The target is glucose 1-dehydrogenase from Rhodospirillales.

Target sequence: MIVTGGTRGIGAAIAETCAELGGRVVLTGRDEKAGAAIEGRIRATGGTARFIQDDVTAPGFPERLVDDVLGQERRIDVLVNNAGILSRSNAADCTDAEWDSVIATNVTAVFQLCRAVVPVMRRQFTADGRSGAIVNIASDWAVVGAHNAVAYGASKGAIAQLTRSMAVDHAKDGIRVNAVCPGDTETDMLLSGRGDEKREDVLSRLAQTIPLRRVGEPVDVAAAVAFLASDAASYVTGILLPVDGGNTAW

Starting nanobody, numbered sequentially along the chain: QVQLQESGGGLVQAGGSLRLSCAASGSDFFTLLMGWYRQAPGKQRELVAHSNSYGRINYADSVKGRFTISRDNAKNTVYLQMNSLKPEDTAVYYCNAIVKESLDTLGDYWGQGTQVTVSS

Predicted starting complex, target first:
Amino acid sequence: MIVTGGTRGIGAAIAETCAELGGRVVLTGRDEKAGAAIEGRIRATGGTARFIQDDVTAPGFPERLVDDVLGQERRIDVLVNNAGILSRSNAADCTDAEWDSVIATNVTAVFQLCRAVVPVMRRQFTADGRSGAIVNIASDWAVVGAHNAVAYGASKGAIAQLTRSMAVDHAKDGIRVNAVCPGDTETDMLLSGRGDEKREDVLSRLAQTIPLRRVGEPVDVAAAVAFLASDAASYVTGILLPVDGGNTAW
Amino acid sequence: QVQLQESGGGLVQAGGSLRLSCAASGSDFFTLLMGWYRQAPGKQRELVAHSNSYGRINYADSVKGRFTISRDNAKNTVYLQMNSLKPEDTAVYYCNAIVKESLDTLGDYWGQGTQVTVSS
């Protein structure tokens, strides 16, 4: 299993959850210390993990990663595209640089890695009949609009359509392609302007508007990813699965 | 950094009205929840009303039917229309915003508070 952006938050939870379920996990990210910590934590609990420090937008990244994983792990059964960046502007204020950065990370890098992985999964399916799975981390903003989110929202809408298009094209290759759409999810970092609020009080206030009455945790998203990656989802392809406590169901 | 700009507090007679506003400003954030909390002397801060980015609203029972919250997501601004004010509505009213600053970071920001005083 490959997980991009696996060094913190949702990506780290995906790597840990899938390793706990017996997966051999290769995680990538820019933060060497955070990546080594996740790798070490998984190994300490008896799991199998390997961290590769890299940037998903770096030249040659898709080929470099695929060659490395095939050299070490010998196969790729699951790809999780989690690496991404946020952007905060409307159409009148979004600069070309901001737009290009979001598209490069959230769309182009995802497509290029998928393009590199699909031939591997196709060959594996031809050889032994085992299916590949691709899970894209989209957003609730892939399916509903948000203010000041033109580049980010467009990028996650593109991932939604990429998911559907690849699911149709590569079903014959034994590949399932799905997305998860996280809602409001707890983060590793909490900034406070007053400096005196407990994390649980902040989360409790945010939770009051969520149908399930709690803020999602990274492990909630990781559980959905693990399901979509597993044989339990063998008839599931081309979907956008909300993991948002019901926020987008209203 | 997110900054909250509050306005609209003051002194009013019972039965009167006030309108509070609060604008969130700064770079690189999305507003997930905005609203109003109040604190009377010697009491805990309590919810008055808040609204999320999907338009879901909660009111404290004590203000339902009298107060109306509205939100301008394009301006990251929340308004509180306070009608039929009572002396027990006297408190410092705080604007709160919970924001998403990055995929890995939430922020919790409060205004400095504005005094609302309702005289009998």

All structures and binding effects described here were computed, not measured.

## Candidate 1

F30I+Y54H+S102D gave a large predicted loss against the starting design, the first incumbent. In CDR1, F30 had packed against target L86, S87, R88, W141 and A149. In CDR2, Y54 had hydrogen-bonded to target D140, while S102 in CDR3 only grazed the surface. No reliable pose emerged, leaving the cause unresolved.

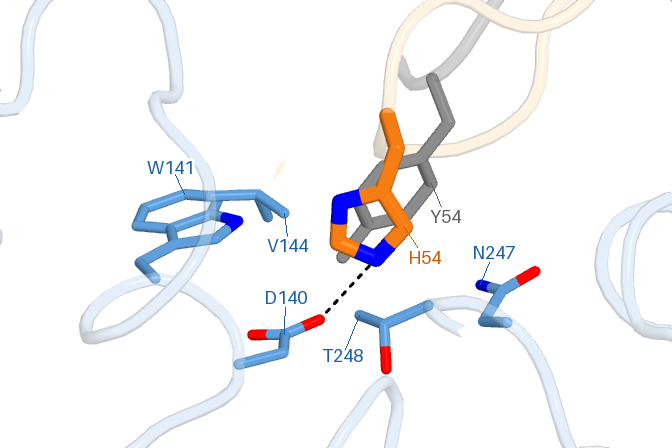
Y54H is shown near target D140, V144 and N247, with the old side chain gray, the new one orange and target residues blue. In every panel, a dashed line is a polar contact in that particular model; the description keeps to bonds found in a majority of the models.

## Candidate 2

D28R+L32Q+S102P scored below the incumbent. R28 in CDR1 formed a salt bridge with target E98, and Q32 traded packing on target L206 for a hydrogen bond to D184. P102 made no stable contact. Elsewhere, binder F30, K100 and L103 each lost a packing contact, which may have outweighed the new polar bonds.

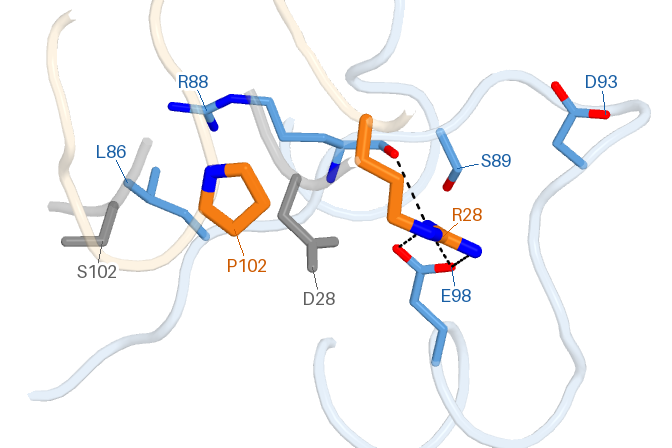
D28R and S102P are shown with target L86, R88 and E98.

## Candidate 3

With F30L+R56N+G107S, predicted affinity fell sharply. R56 in CDR2 had rested on target T209 and W250, which a shorter asparagine might not reach. The candidate also altered the binder's F30 packing and a flexible CDR3 glycine, and it could not be placed with confidence.

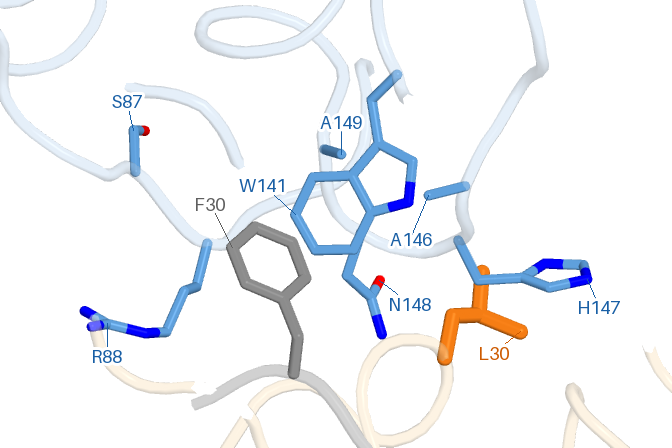
F30L, overlaid on the earlier pose, is shown with target R88, W141 and A149.

## Candidate 4

V99T alone was computed to be strongly unfavorable. This CDR3 valine had no persistent target contact, and threonine is nearly the same shape, so the contacts do not explain why the pose became uncertain.

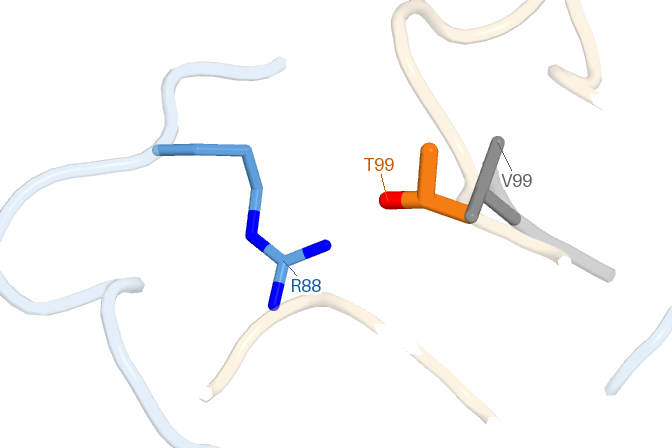
V99T is shown with target R88.

## Candidate 5

Y54H+K100R+L106M+Y109Q scored far below the incumbent, without a dependable pose. In CDR3, K100 had packed on target L86 and Y109 on G193, while L106 had paired its backbone with target M189 and L191. Such pairing needs no particular side chain but can be sensitive to loop shape. No single substitution could be blamed.

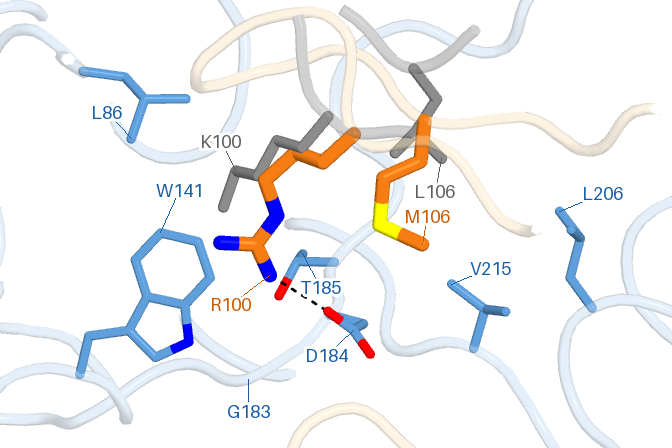
L106M and K100R are shown with target L86, W141 and D184.

## Candidate 6

F30Y+T105S+Y109N was expected to reduce affinity greatly, and its placement was unresolved. Binder position 30 gained a hydroxyl, while CDR3 lost a methyl from T105, which had packed on target M189 and L191, and the ring that had covered target G193. Thinner packing there is one possible cause.

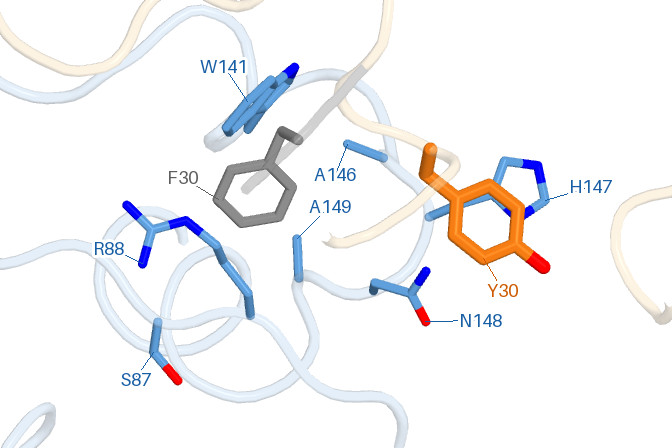
F30Y, overlaid on the earlier pose, is shown with target R88, W141 and A149.

## Candidate 7

Predicted affinity dropped steeply with N96D+D104L+G107L+D108Y, all in CDR3. D104 and D108 had formed salt bridges with target R8 and R205, and N96 had hydrogen-bonded to R205. Removing both acids and crowding the glycine position plausibly unsettled the loop, though no trustworthy pose was available to check.

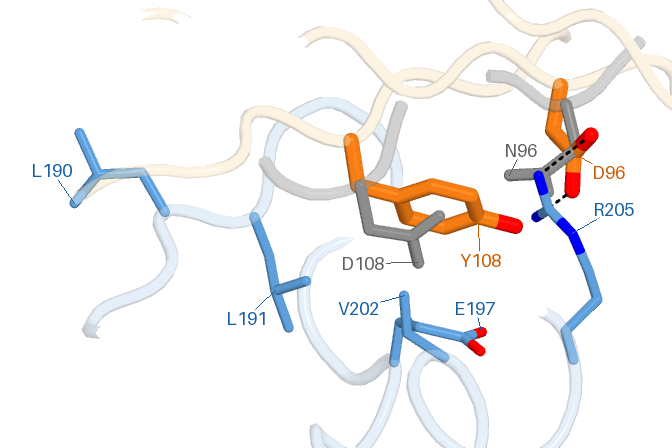
D108Y and N96D are shown with target L191, V202 and R205.

## Candidate 8

F30L+L33I+D104G+T105K brought a large predicted loss and no convincing pose. L33 in CDR1 had packed on target R205 and L206, and isoleucine changed its branching. In CDR3, glycine removed the partner of target R8, and lysine put a charge where threonine had met the hydrophobic target residues M189 and L191.

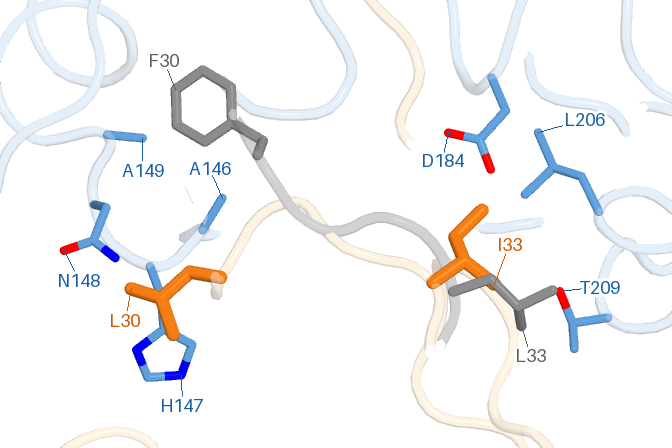
F30L and L33I, overlaid on the earlier pose, are shown with target N148, A149 and L206.

## Candidate 9

I98T scored far below the incumbent and lacked a well-defined pose. I98 in CDR3 had packed against V202, R205 and L206 on a target helix. A smaller, polar threonine probably covered this greasy patch poorly.

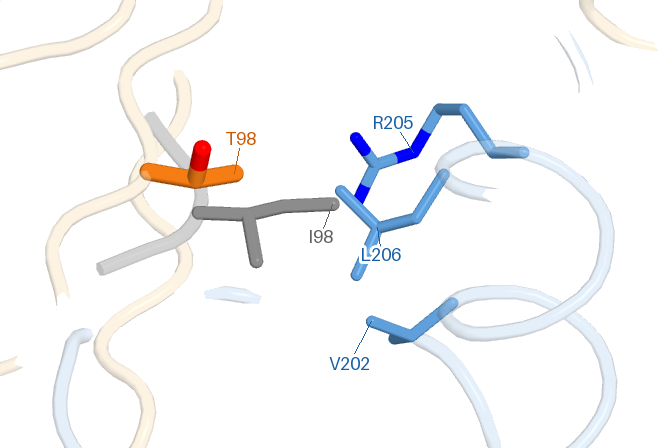
I98T is shown with target V202, R205 and L206.

## Candidate 10

D28S+F29L+Y54H produced a predicted gain and became the incumbent. In CDR1, S28 packed on target R88 in place of a backbone hydrogen bond, and the backbone of L29 bonded to target N148. H54 kept contact with target D140 and N247 but lost V144. A better-seated CDR1 may have helped, though the three effects could not be separated.

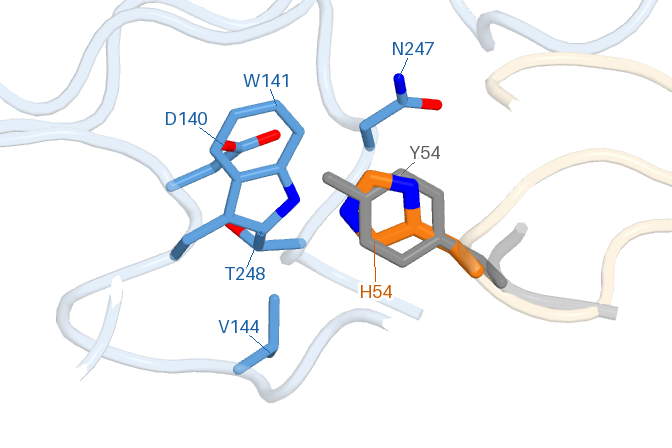
Y54H is shown with target D140, V144 and N247.

## Candidate 11

S28H+F30L+L32Y+N96Y was computed to be unfavorable. H28 hydrogen-bonded to target D93, L30 added target N148, Y32 spread onto target W141 and D184, and Y96 kept the bond to target R205. However, binder D108 lost its salt bridge to R205, and binder R56 left target T209. The bulkier residues may have gained contacts at the expense of more useful ones.

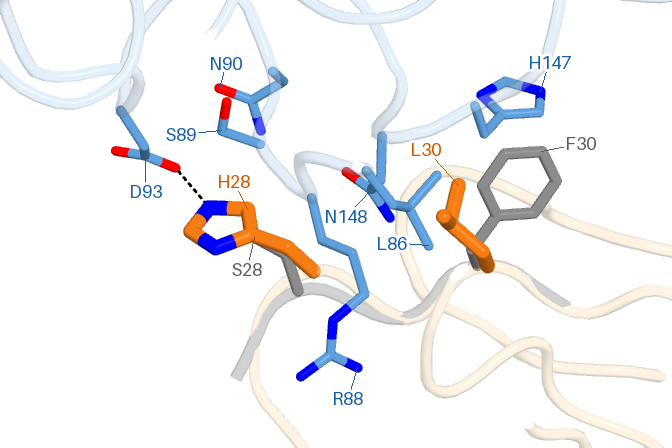
F30L and S28H are shown with target R88, D93 and N148.

## Candidate 12

I98R caused a large predicted loss, with no credible pose. It put a positive charge into the hydrophobic patch beside target R205, itself positive. Together with I98T, this suggested that the binder needs a nonpolar side chain here.

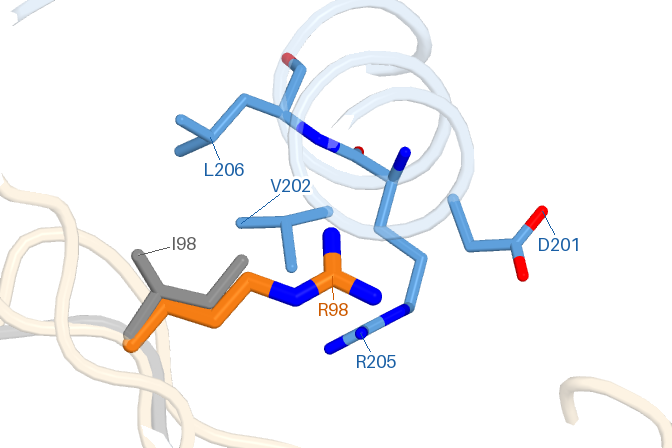
I98R, overlaid on the earlier pose, is shown with target V202, R205 and L206.

## Candidate 13

Predicted affinity fell substantially with S28G+L33D+R56Y+D108E. G28 made a backbone hydrogen bond to target R88, but D33 gave up most of the leucine's packing on the target helix, and Y56 lost target W250. E108 kept the salt bridge to target R205, while its backbone pairing shifted from target L191 and G193 to L190 and S192. Lost packing and this slipped register were both plausible causes.

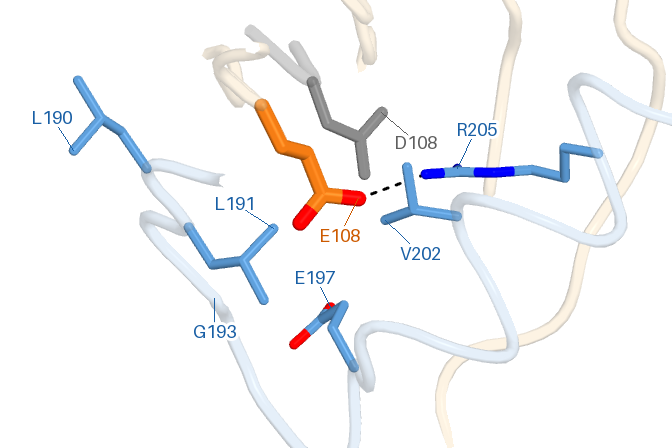
D108E is shown with target L190, L191 and R205.

## Candidate 14

F30I by itself was expected to enhance affinity, and it was carried forward. I30 retained target L86, R88 and W141 and exchanged A149 for N148, while binder L106 recovered a backbone hydrogen bond to target T187. The compact, beta-branched side chain apparently suited this site. Its poor showing in candidate 1 thus probably reflected the companion substitutions or the earlier background.

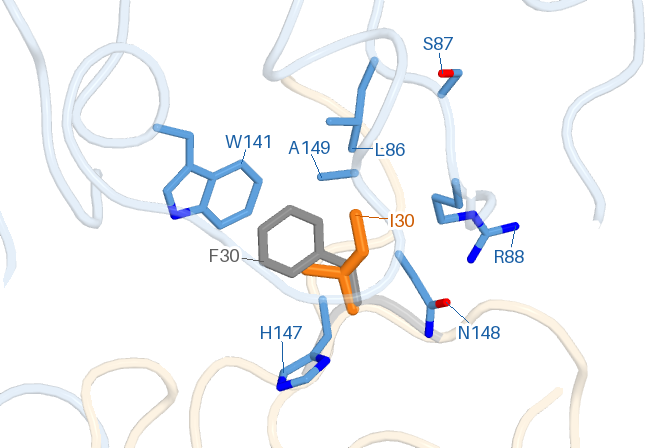
F30I is shown with target L86, R88, W141 and N148.

## Candidate 15

N96R+L106F+D108V scored far below the incumbent and could not be placed reliably. It replaced both CDR3 polar partners of target R205, one with a like charge and the other with a hydrophobe, which probably left that arginine poorly satisfied. Phenylalanine also added bulk to the binder's backbone-paired stretch.

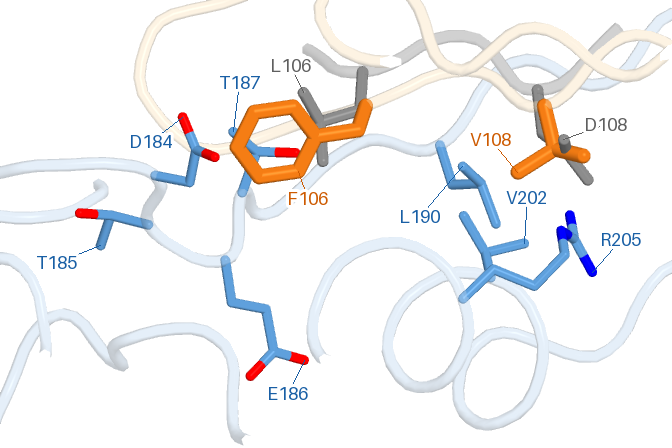
L106F and D108V, overlaid on the earlier pose, are shown with target T187, V202 and R205.

## Candidate 16

Predicted affinity rose with S27K+L32I+V99T+Y109W, the next incumbent. W109 extended the tyrosine's contact with target G193 across L191 and S192, a plausible but unisolated source of the gain. K27 only brushed target R88, and I32 kept target L206 but lost W141. T99 had no lasting contact, and its presence here showed that the earlier predicted loss with V99T depended on context.

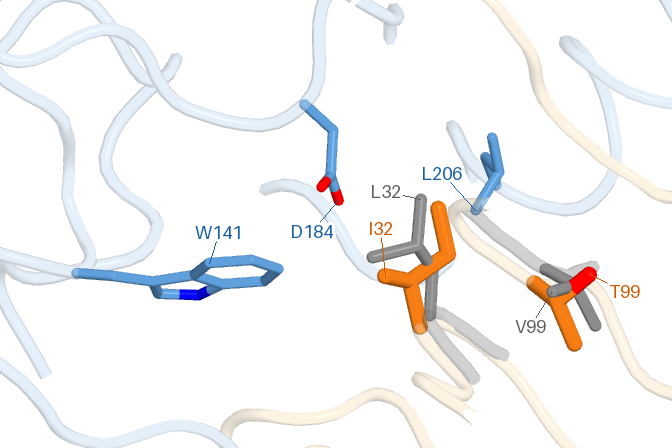
L32I and V99T are shown with target W141, D184 and L206.

## Candidate 17

I30L+L103F+D104F was computed to be highly unfavorable. L30 lost target N148, as did binder S28, and binder N52 lost a bond to the backbone of target T209. In CDR3, F103 touched the same target residues as the leucine, and F104 kept its backbone pairing while packing on target R8 and G9. These modest changes did not fully explain the size of the predicted loss.

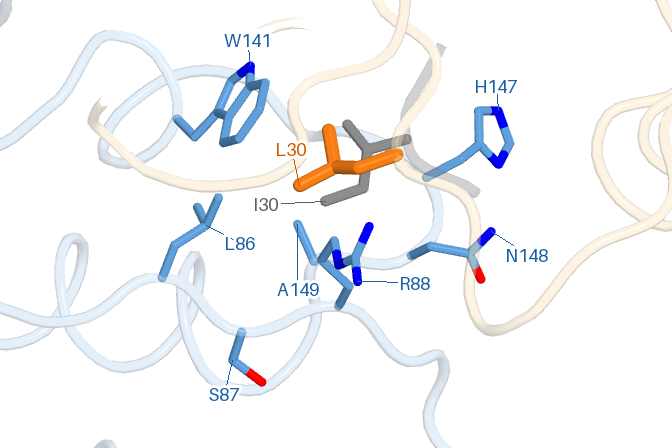
I30L is shown with target L86, R88, W141 and N148.

## The final design

Candidate 16 was the best overall. It carried S27K+D28S+F29L+F30I+L32I+Y54H+V99T+Y109W and scored far above the start, with a confidently predicted interface.

Final sequence: QVQLQESGGGLVQAGGSLRLSCAASGKSLITILMGWYRQAPGKQRELVAHSNSHGRINYADSVKGRFTISRDNAKNTVYLQMNSLKPEDTAVYYCNAITKESLDTLGDWWGQGTQVTVSS

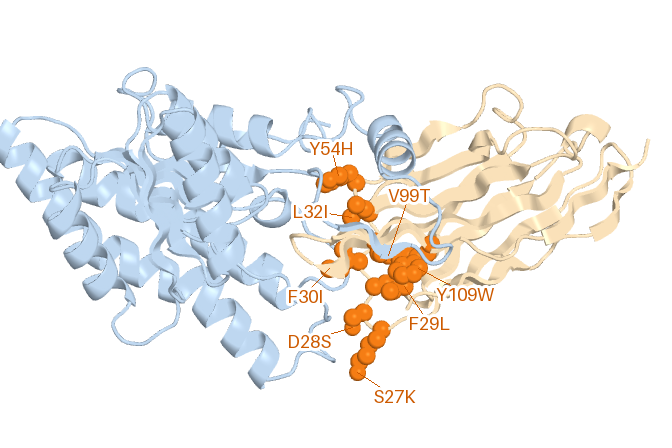
The final complex is shown with the target pale blue, the binder pale orange and the substituted side chains as orange spheres.

## What the target wants

The predictions favored a CDR3 whose residues 104, 106 and 108 paired backbone to backbone with the target stretch from D188 to G193. The best design flanked this pairing with L103 against target G84 to L86 and Y152, and a broad aromatic, W109, over target L191 to G193.

On the target helix bearing V202, R205 and L206, they favored aliphatic side chains at binder positions 32, 33 and above all 98, with N96 and D108 as polar partners for R205. At binder position 30 they preferred isoleucine to phenylalanine against target L86, R88, W141 and N148. In CDR2, N52, R56 and N58 supplied hydrogen bonds to target T209, W250 and Q208.

The clearest thing to avoid was a polar or charged residue at binder position 98. Replacing D104 or D108, enlarging G107, or putting leucine at 30 always accompanied a predicted loss, but only in combinations, so those warnings are less certain.